The target is a DUF2200 domain-containing protein: MNTTPKHDEQMAKLTFASVYPHYVTKIEKKGRTKDELHQVIEWLTGFDENKLQELINDKVTFKTFFEKATLNSNAHLIKGVICGYRIEDIQTPLTQQVRYLDKVVDELAKGKKMEKILRSE

The starting design is a 91-residue minibinder: NSPENLSDEELEEYVIKAFLESYEDMMKLIVSMIKASDESAKKLKRVMKRILKFMKKELGKDDLLTSVFNFYLKELKKKIKRYKKGESLNN

The predicted pose of the binder on its target:
């Protein structure tokens, strides 16, 4: 199932700052910590803590967020279904990158062990 | 123009703009509407429910945009309950 051009436009307008509190709430309700959330995000994007805070404060869009990221070379190992989408079938690069993030946050919330989330193959 | 004085259609546009900008913009809108009046809080809730219904239809209930907006609607409901109990709305 593929995204549409309209969906991609709206994804481009979405800021990381608008999503971050939702992610914090999602994982904390399941007993995970903000530190673990940051570990997952930092693994995926190559950001350090200071850069992540800067991107939140600057209200960067996901377009800018992933343009500044150094996507983990193992991100392509993030497969399976998230929210009804098969990640490996997504053809829009920005949408796929956002779904990588969404998937690993979902895995954290579902209790997956960090070494399984942080793909090292 | 103050958001509590907007028509439903004008408020809808205001909500979408705040939603796309940041959590902070959404929380400012939510807090201002709750503090303005019970009628304003009910109007915001009605408008946000309508937006969420539209997003679920057009994007799907599990889409990231829909999920984040639903999170904001839950924040509105939580802050309404806190305000009725006399609690501070400052996080």
């Amino acid at each position: 199932m593929n995204t549409t051009p309209k969906h991609d436009e709206q994804m481009a307008k979405l800021t990381f700052a608008s999503v971050y509190p939702h992610y914090v709430t999602k994982i904390e309700k399941k007993g995970r910590t903000k530190d673990e959330l940051h570990q997952v995000i930092e693994w995926l994007t190559g950001f350090d803590e200071n850069k992540l805070q800067e991107l939140i404060n600057d209200k960067v869009t996901f377009k800018t967020f992933f343009e500044k990221a150094t996507l983990n070379s193992n991100a392509h190992l993030i497969k399976g279904v998230i929210c009804g989408y098969r990640i490996e079938d997504i053809q829009t690069p920005l949408t796929q990158q956002v779904r990588y993030l969404d998937k690993v946050v979902d895995e954290l919330a579902k209790g997956k062990k960090m070494e399984k989330i942080l793909r090292s193959e | 123009n103050s958001p509590e004085n907007l028509s439903d259609e004008e408020l809808e546009e205001y909500v979408i703009k705040a939603f796309l900008e940041s959590y902070e913009d959404m929380m400012k809108l939510i807090v201002s509407m709750i503090k303005a009046s019970d009628e304003s809080a009910k109007k915001l809730k009605r408008v946000m429910k309508r937006i969420l219904k539209f997003m679920k239809k057009e994007l799907g209930k599990d889409d990231l945009l829909t999920s984040v907006f639903n999170f904001y609607l839950k924040e509105l409901k939580k802050k309404i309950k806190r305000y009725k109990k006399g609690e501070s709305l400052n996080n």

The site is mostly helical. Target residues Leu14, Val19, Pro21 and Tyr23 offer a largely nonpolar surface, His7, Gln10, Thr15 and Ser18 offer hydrogen-bonding groups, and Lys59 and Arg99 carry positive charge. All structures and binding effects here are computed estimates that await experimental confirmation. Each variant is made from, and compared with, the best design so far.

## Positions 62 and 71

The first variant has threonine in place of Asp62 and valine in place of Phe71; predicted affinity is sharply down. The loop aspartate rests against target Cys83, and the phenylalanine, on helix 4, against target Pro21, His22 and Thr25. Valine may be too small to cover that patch, but the variant yields no reliable bound structure, and either mutation could be responsible.

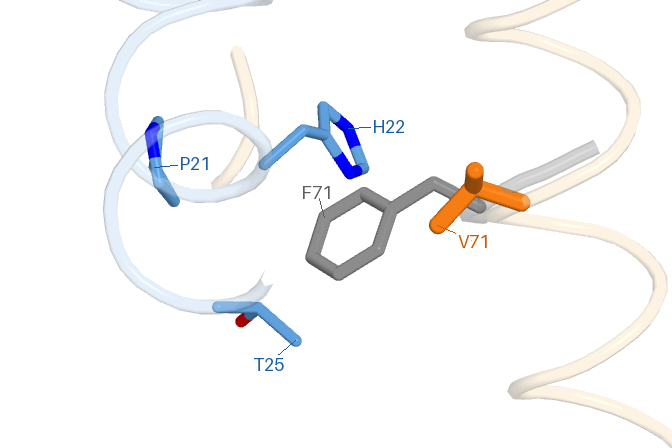
Valine (orange) in place of binder Phe71 (gray), with target Pro21, His22 and Thr25 (blue). Each close-up shows one of several predicted models, with close polar atoms joined by dashes; the text goes by what most predictions agree on, which may be fewer bonds.

## Positions 63 and 65

Next come tyrosine in place of Asp63 and methionine in place of Leu65: predicted binding worsens. Asp63, in a loop, hydrogen-bonds to target His7 and forms a salt bridge with target Arg99, while Leu65, on helix 4, meets target Gln10 and Leu14. The new arrangement is uncertain, but neutral tyrosine cannot supply that salt bridge.

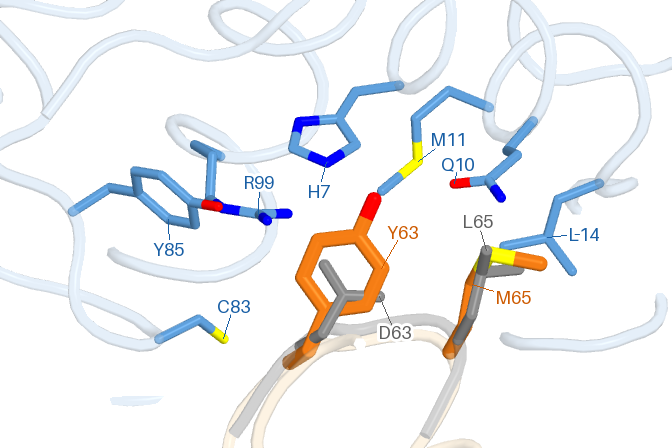
Tyrosine and methionine in place of binder Asp63 and Leu65, with target His7, Gln10, Leu14 and Arg99.

## Positions 65 and 72

With glycine in place of Leu65 and tryptophan in place of Tyr72, predicted binding weakens greatly. The binder cannot be placed with confidence. Glycine removes a nonpolar side chain and may loosen helix 4, while tryptophan may disturb the hydrogen bond from Tyr72 to the backbone of target Ser18.

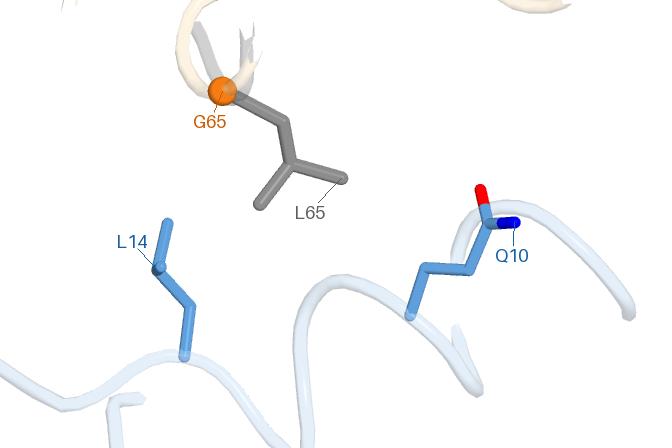
Glycine in place of binder Leu65, with target Gln10 and Leu14.

## Positions 20 and 65

This variant has serine in place of Leu20 and methionine in place of Leu65; predicted affinity is about level, and neither is kept. On helix 1, leucine grazes target Lys13 and Thr15, and serine only Lys13. Methionine stays against target Gln10 and exchanges Leu14 for His7. Its tolerance here suggests that replacing Asp63 caused the earlier decline.

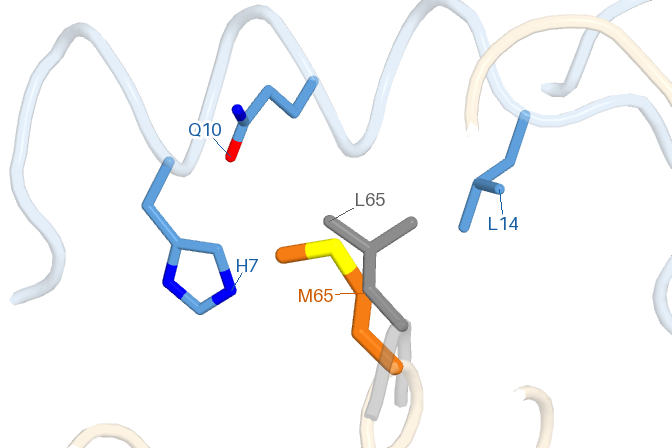
Methionine in place of binder Leu65, with target His7, Gln10 and Leu14.

## Position 62

Here the mutation is tryptophan in place of Asp62: predicted binding worsens. A bulky ring may fit poorly where aspartate meets target Cys83, or the loop may prefer a small, charged residue. There is no dependable model of the complex to settle this.

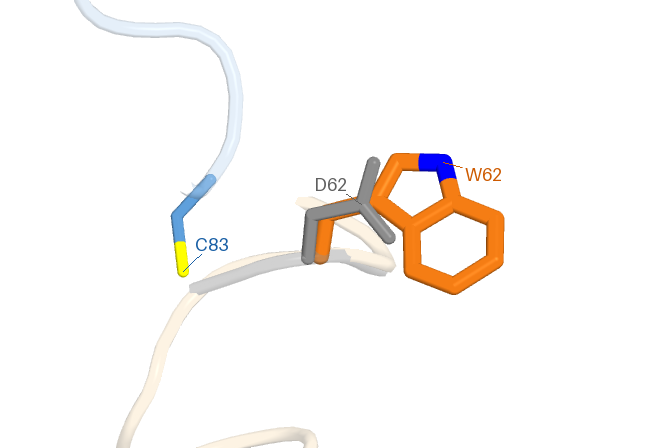
Tryptophan in place of binder Asp62, with target Cys83.

## Position 21

With asparagine in place of Glu21, predicted binding holds about steady. This helix 1 position hydrogen-bonds to target Thr15 through its backbone, which asparagine preserves. Binder Leu20 gains backbone hydrogen bonds to Thr15 without evident benefit, and the mutation is not kept.

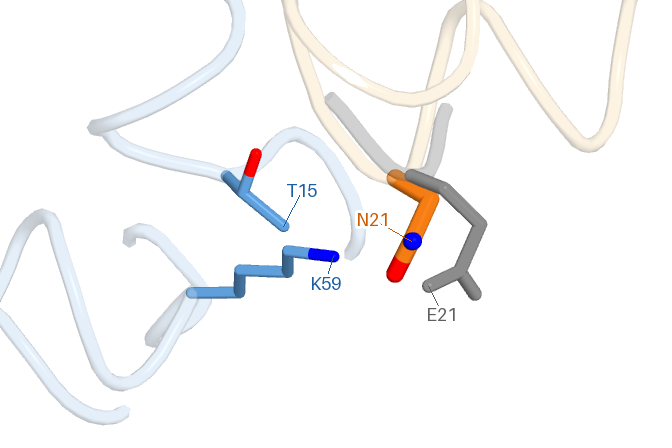
Asparagine in place of binder Glu21, with target Thr15 and Lys59.

## Positions 19 and 23

The variant carries leucine in place of Phe19 and phenylalanine in place of Tyr23; predicted affinity is essentially flat. Either residue at position 19, on helix 1, only brushes target Leu14 and Ser18. On helix 2, either ring lies against target Pro21, suggesting that the tyrosine hydroxyl is dispensable. The starting design remains the best so far.

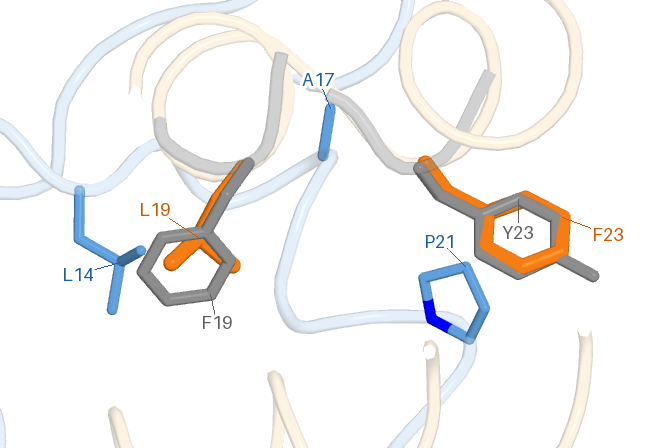
Leucine and phenylalanine in place of binder Phe19 and Tyr23, with target Leu14, Ala17 and Pro21.

## Positions 16 and 31

Now consider phenylalanine in place of Ile16 and alanine in place of Val31: predicted binding improves. Neither original residue touches the target consistently, nor does the alanine on helix 2. The phenylalanine reaches from helix 1 to target Gln10, and the backbones of binder Phe19 and Leu20 gain hydrogen bonds to target Ser18 and Thr15, respectively. Helix 1 may sit more snugly, though the mutations' contributions cannot be separated. Both are carried forward.

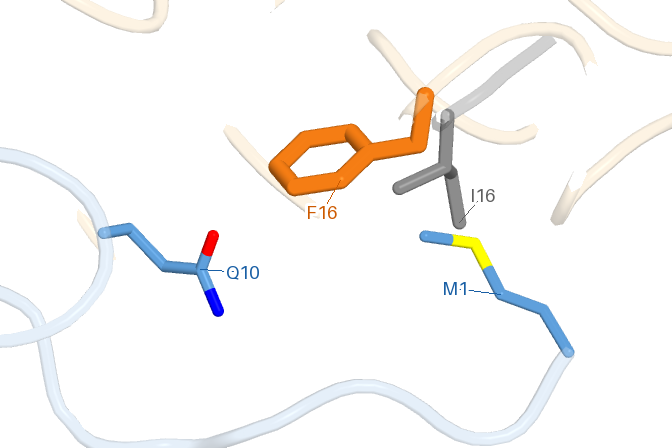
Phenylalanine in place of binder Ile16, with target Met1 and Gln10.

## Positions 20 and 65

With valine in place of Leu20 and tyrosine in place of Leu65, predicted binding weakens greatly. Both leucines touch target Leu14, and their replacements cannot be located reliably. Valine suits helices less well than leucine, and tyrosine may crowd the interface.

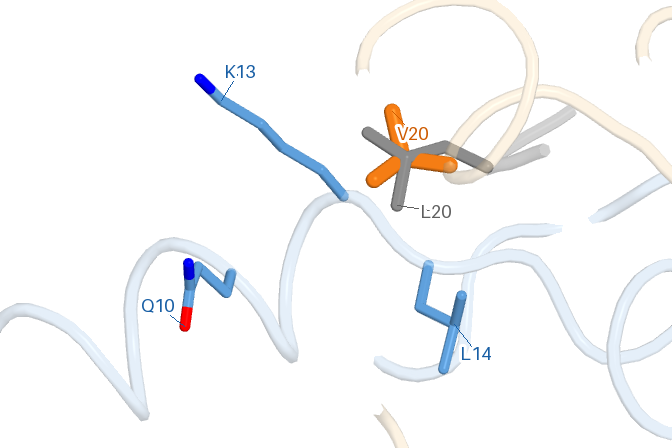
Valine in place of binder Leu20, with target Gln10, Lys13 and Leu14.

## Positions 25 and 51

This variant has tyrosine in place of Asp25 and phenylalanine in place of Ile51; predicted affinity is down. Asp25, on helix 2, forms a salt bridge with target Lys59, whereas tyrosine finds no lasting contact. Binder Glu24 picks up a bridge to that lysine, apparently without making up the loss. Position 51, on helix 3, has no steady target contact either way, but could alter the binder's own packing.

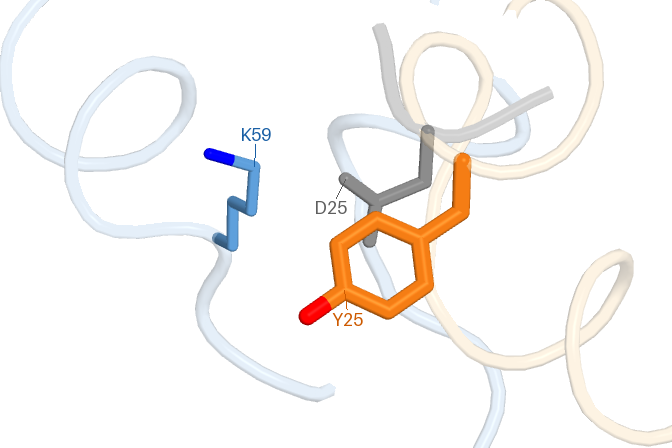
Tyrosine in place of binder Asp25, with target Lys59.

## Positions 63 and 71

The mutations here are histidine in place of Asp63 and leucine in place of Phe71: predicted binding worsens markedly. No trustworthy bound arrangement emerges. Plausible costs are the missing negative charge beside target Arg99 and the missing ring against target Pro21, His22 and Thr25.

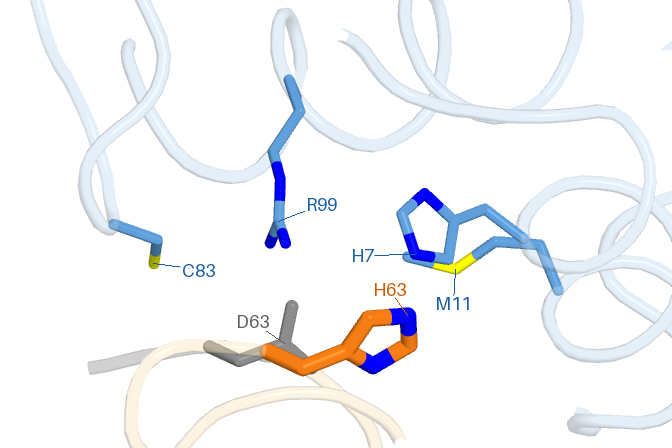
Histidine in place of binder Asp63, with target His7, Met11, Cys83 and Arg99.

## Positions 21 and 68

With lysine in place of Glu21 and alanine in place of Val68, predicted binding improves. The backbone bond to target Thr15 survives the charge reversal. On helix 4, alanine keeps valine's contact with target His22 but gives up Val19. Binder Leu64 now reaches target Val19 and Phe62, perhaps because alanine leaves room, and binder Glu24 gains a salt bridge to target Lys59. Both mutations are kept, with their separate effects unknown.

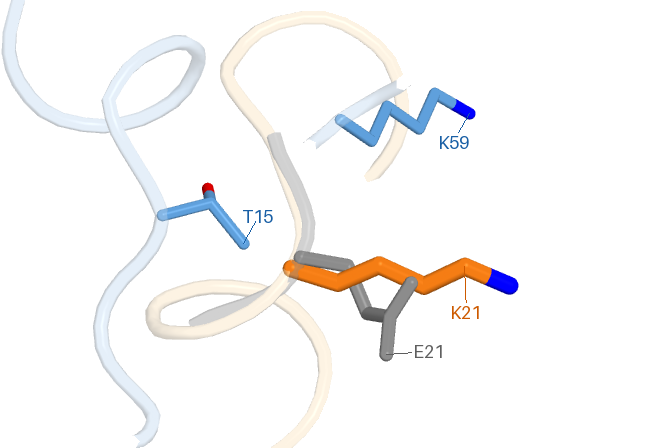
Lysine in place of binder Glu21, with target Thr15 and Lys59.

## Position 59

The variant carries tyrosine in place of Leu59; predicted affinity is sharply up. On helix 3, tyrosine retains leucine's contact with target His7 and adds a hydrogen bond to target Gln10. Binder Leu65 also gains contact with both. A ring tipped with a hydroxyl seems to suit this partly polar patch, and the mutation is carried forward.

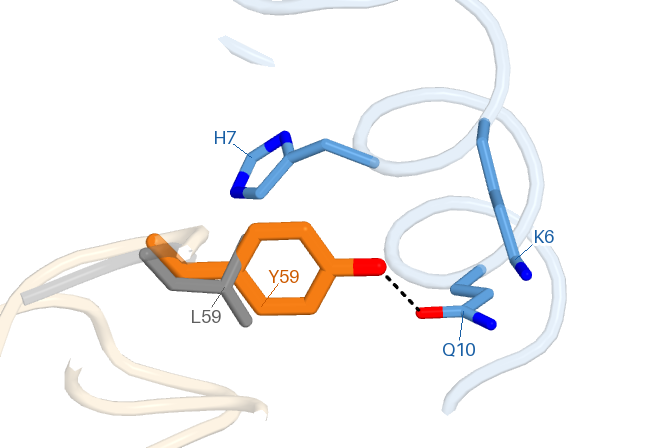
Tyrosine in place of binder Leu59, with target Lys6, His7 and Gln10.

## Positions 59 and 72

Next come glutamate in place of Tyr59 and methionine in place of Tyr72: predicted binding worsens greatly. Glutamate still touches target His7 but lacks the hydrogen bond to Gln10, and methionine touches target Ser18 without bonding to its backbone. Binder Ala68 also loses target His22. Contact alone appears a poor substitute for what the tyrosines provide.

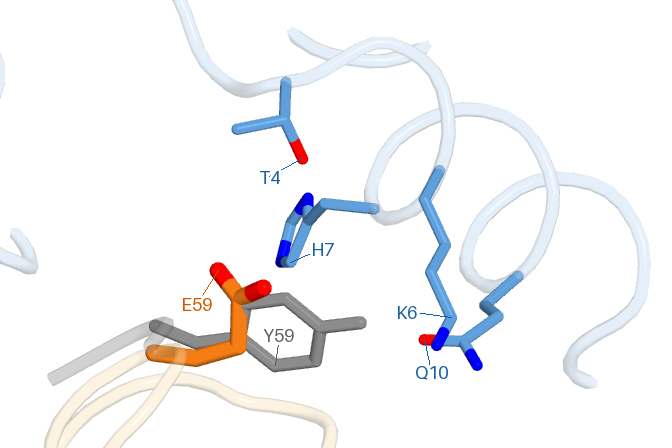
Glutamate in place of binder Tyr59, with target Thr4, Lys6, His7 and Gln10.

## Positions 20 and 65

With glutamate in place of Leu20 and phenylalanine in place of Leu65, predicted binding weakens sharply. Glutamate keeps the backbone bonds to target Thr15 but loses the nonpolar contact with Leu14. Phenylalanine, like leucine, meets target His7, Gln10, Met11 and Leu14. However, binder Phe16 no longer rests against target Gln10, nor binder Asp63 against target His7, so the larger ring may displace its neighbours.

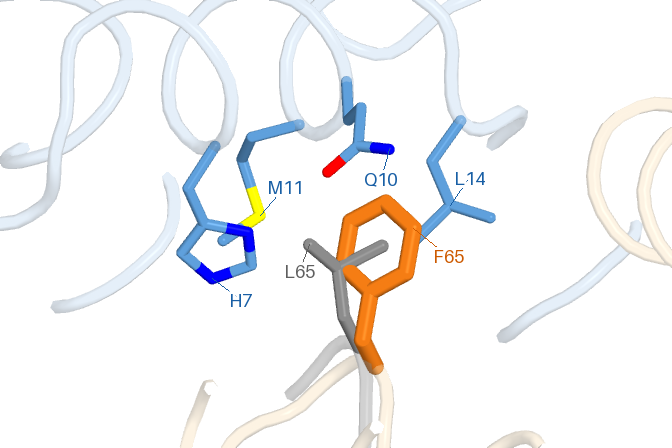
Phenylalanine in place of binder Leu65, with target His7, Gln10, Met11 and Leu14.

## Positions 65 and 68

This variant has lysine in place of Leu65 and glutamine in place of Ala68; predicted affinity is far lower. The bound structure is uncertain. Lysine would bring charge to nonpolar target Met11 and Leu14, and glutamine may be too long where alanine meets target His22.

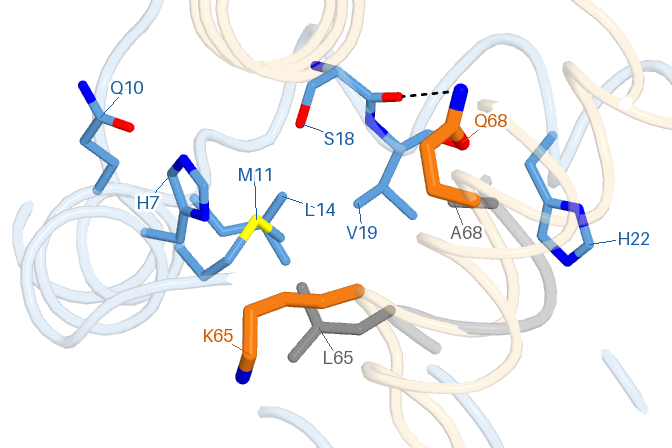
Lysine and glutamine in place of binder Leu65 and Ala68, with target residues including Met11, Leu14, Val19 and His22.

## The resulting design

The best design overall carries Phe16, Lys21, Ala31, Tyr59 and Ala68, and is predicted to bind far better than the start, with a confidently modelled interface.

Its sequence is: NSPENLSDEELEEYVFKAFLKSYEDMMKLIASMIKASDESAKKLKRVMKRILKFMKKEYGKDDLLTSAFNFYLKELKKKIKRYKKGESLNN

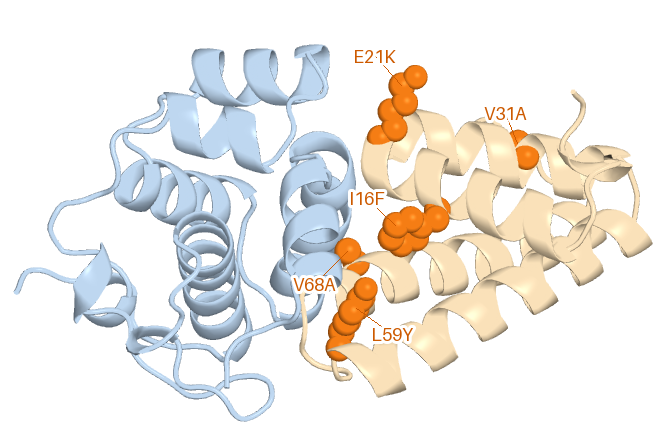
The whole final complex, with the target pale blue, the binder pale orange and the mutated side chains as orange spheres.

## What this target wants

The predictions most clearly favor tyrosine at binder position 59, against target His7 and hydrogen-bonded to Gln10. On helix 4 they favor a nonpolar face: Leu64 reaching target Val19 and Phe62, a medium-sized side chain at 65, a small one at 68, and the rings of Phe71 and Tyr72. Acidic residues at binder positions 25 and 63 complement target Lys59 and Arg99. Helix 1 contributes Phe16 and backbone hydrogen bonds to target Thr15 and Ser18, with room for different side chains at 21.

Most of these preferences rest on paired mutations and are tentative. On that footing, the predictions argue against removing those acids or rings, putting tryptophan at 62, enlarging 68, or placing glycine, a charge or an aromatic ring at 65.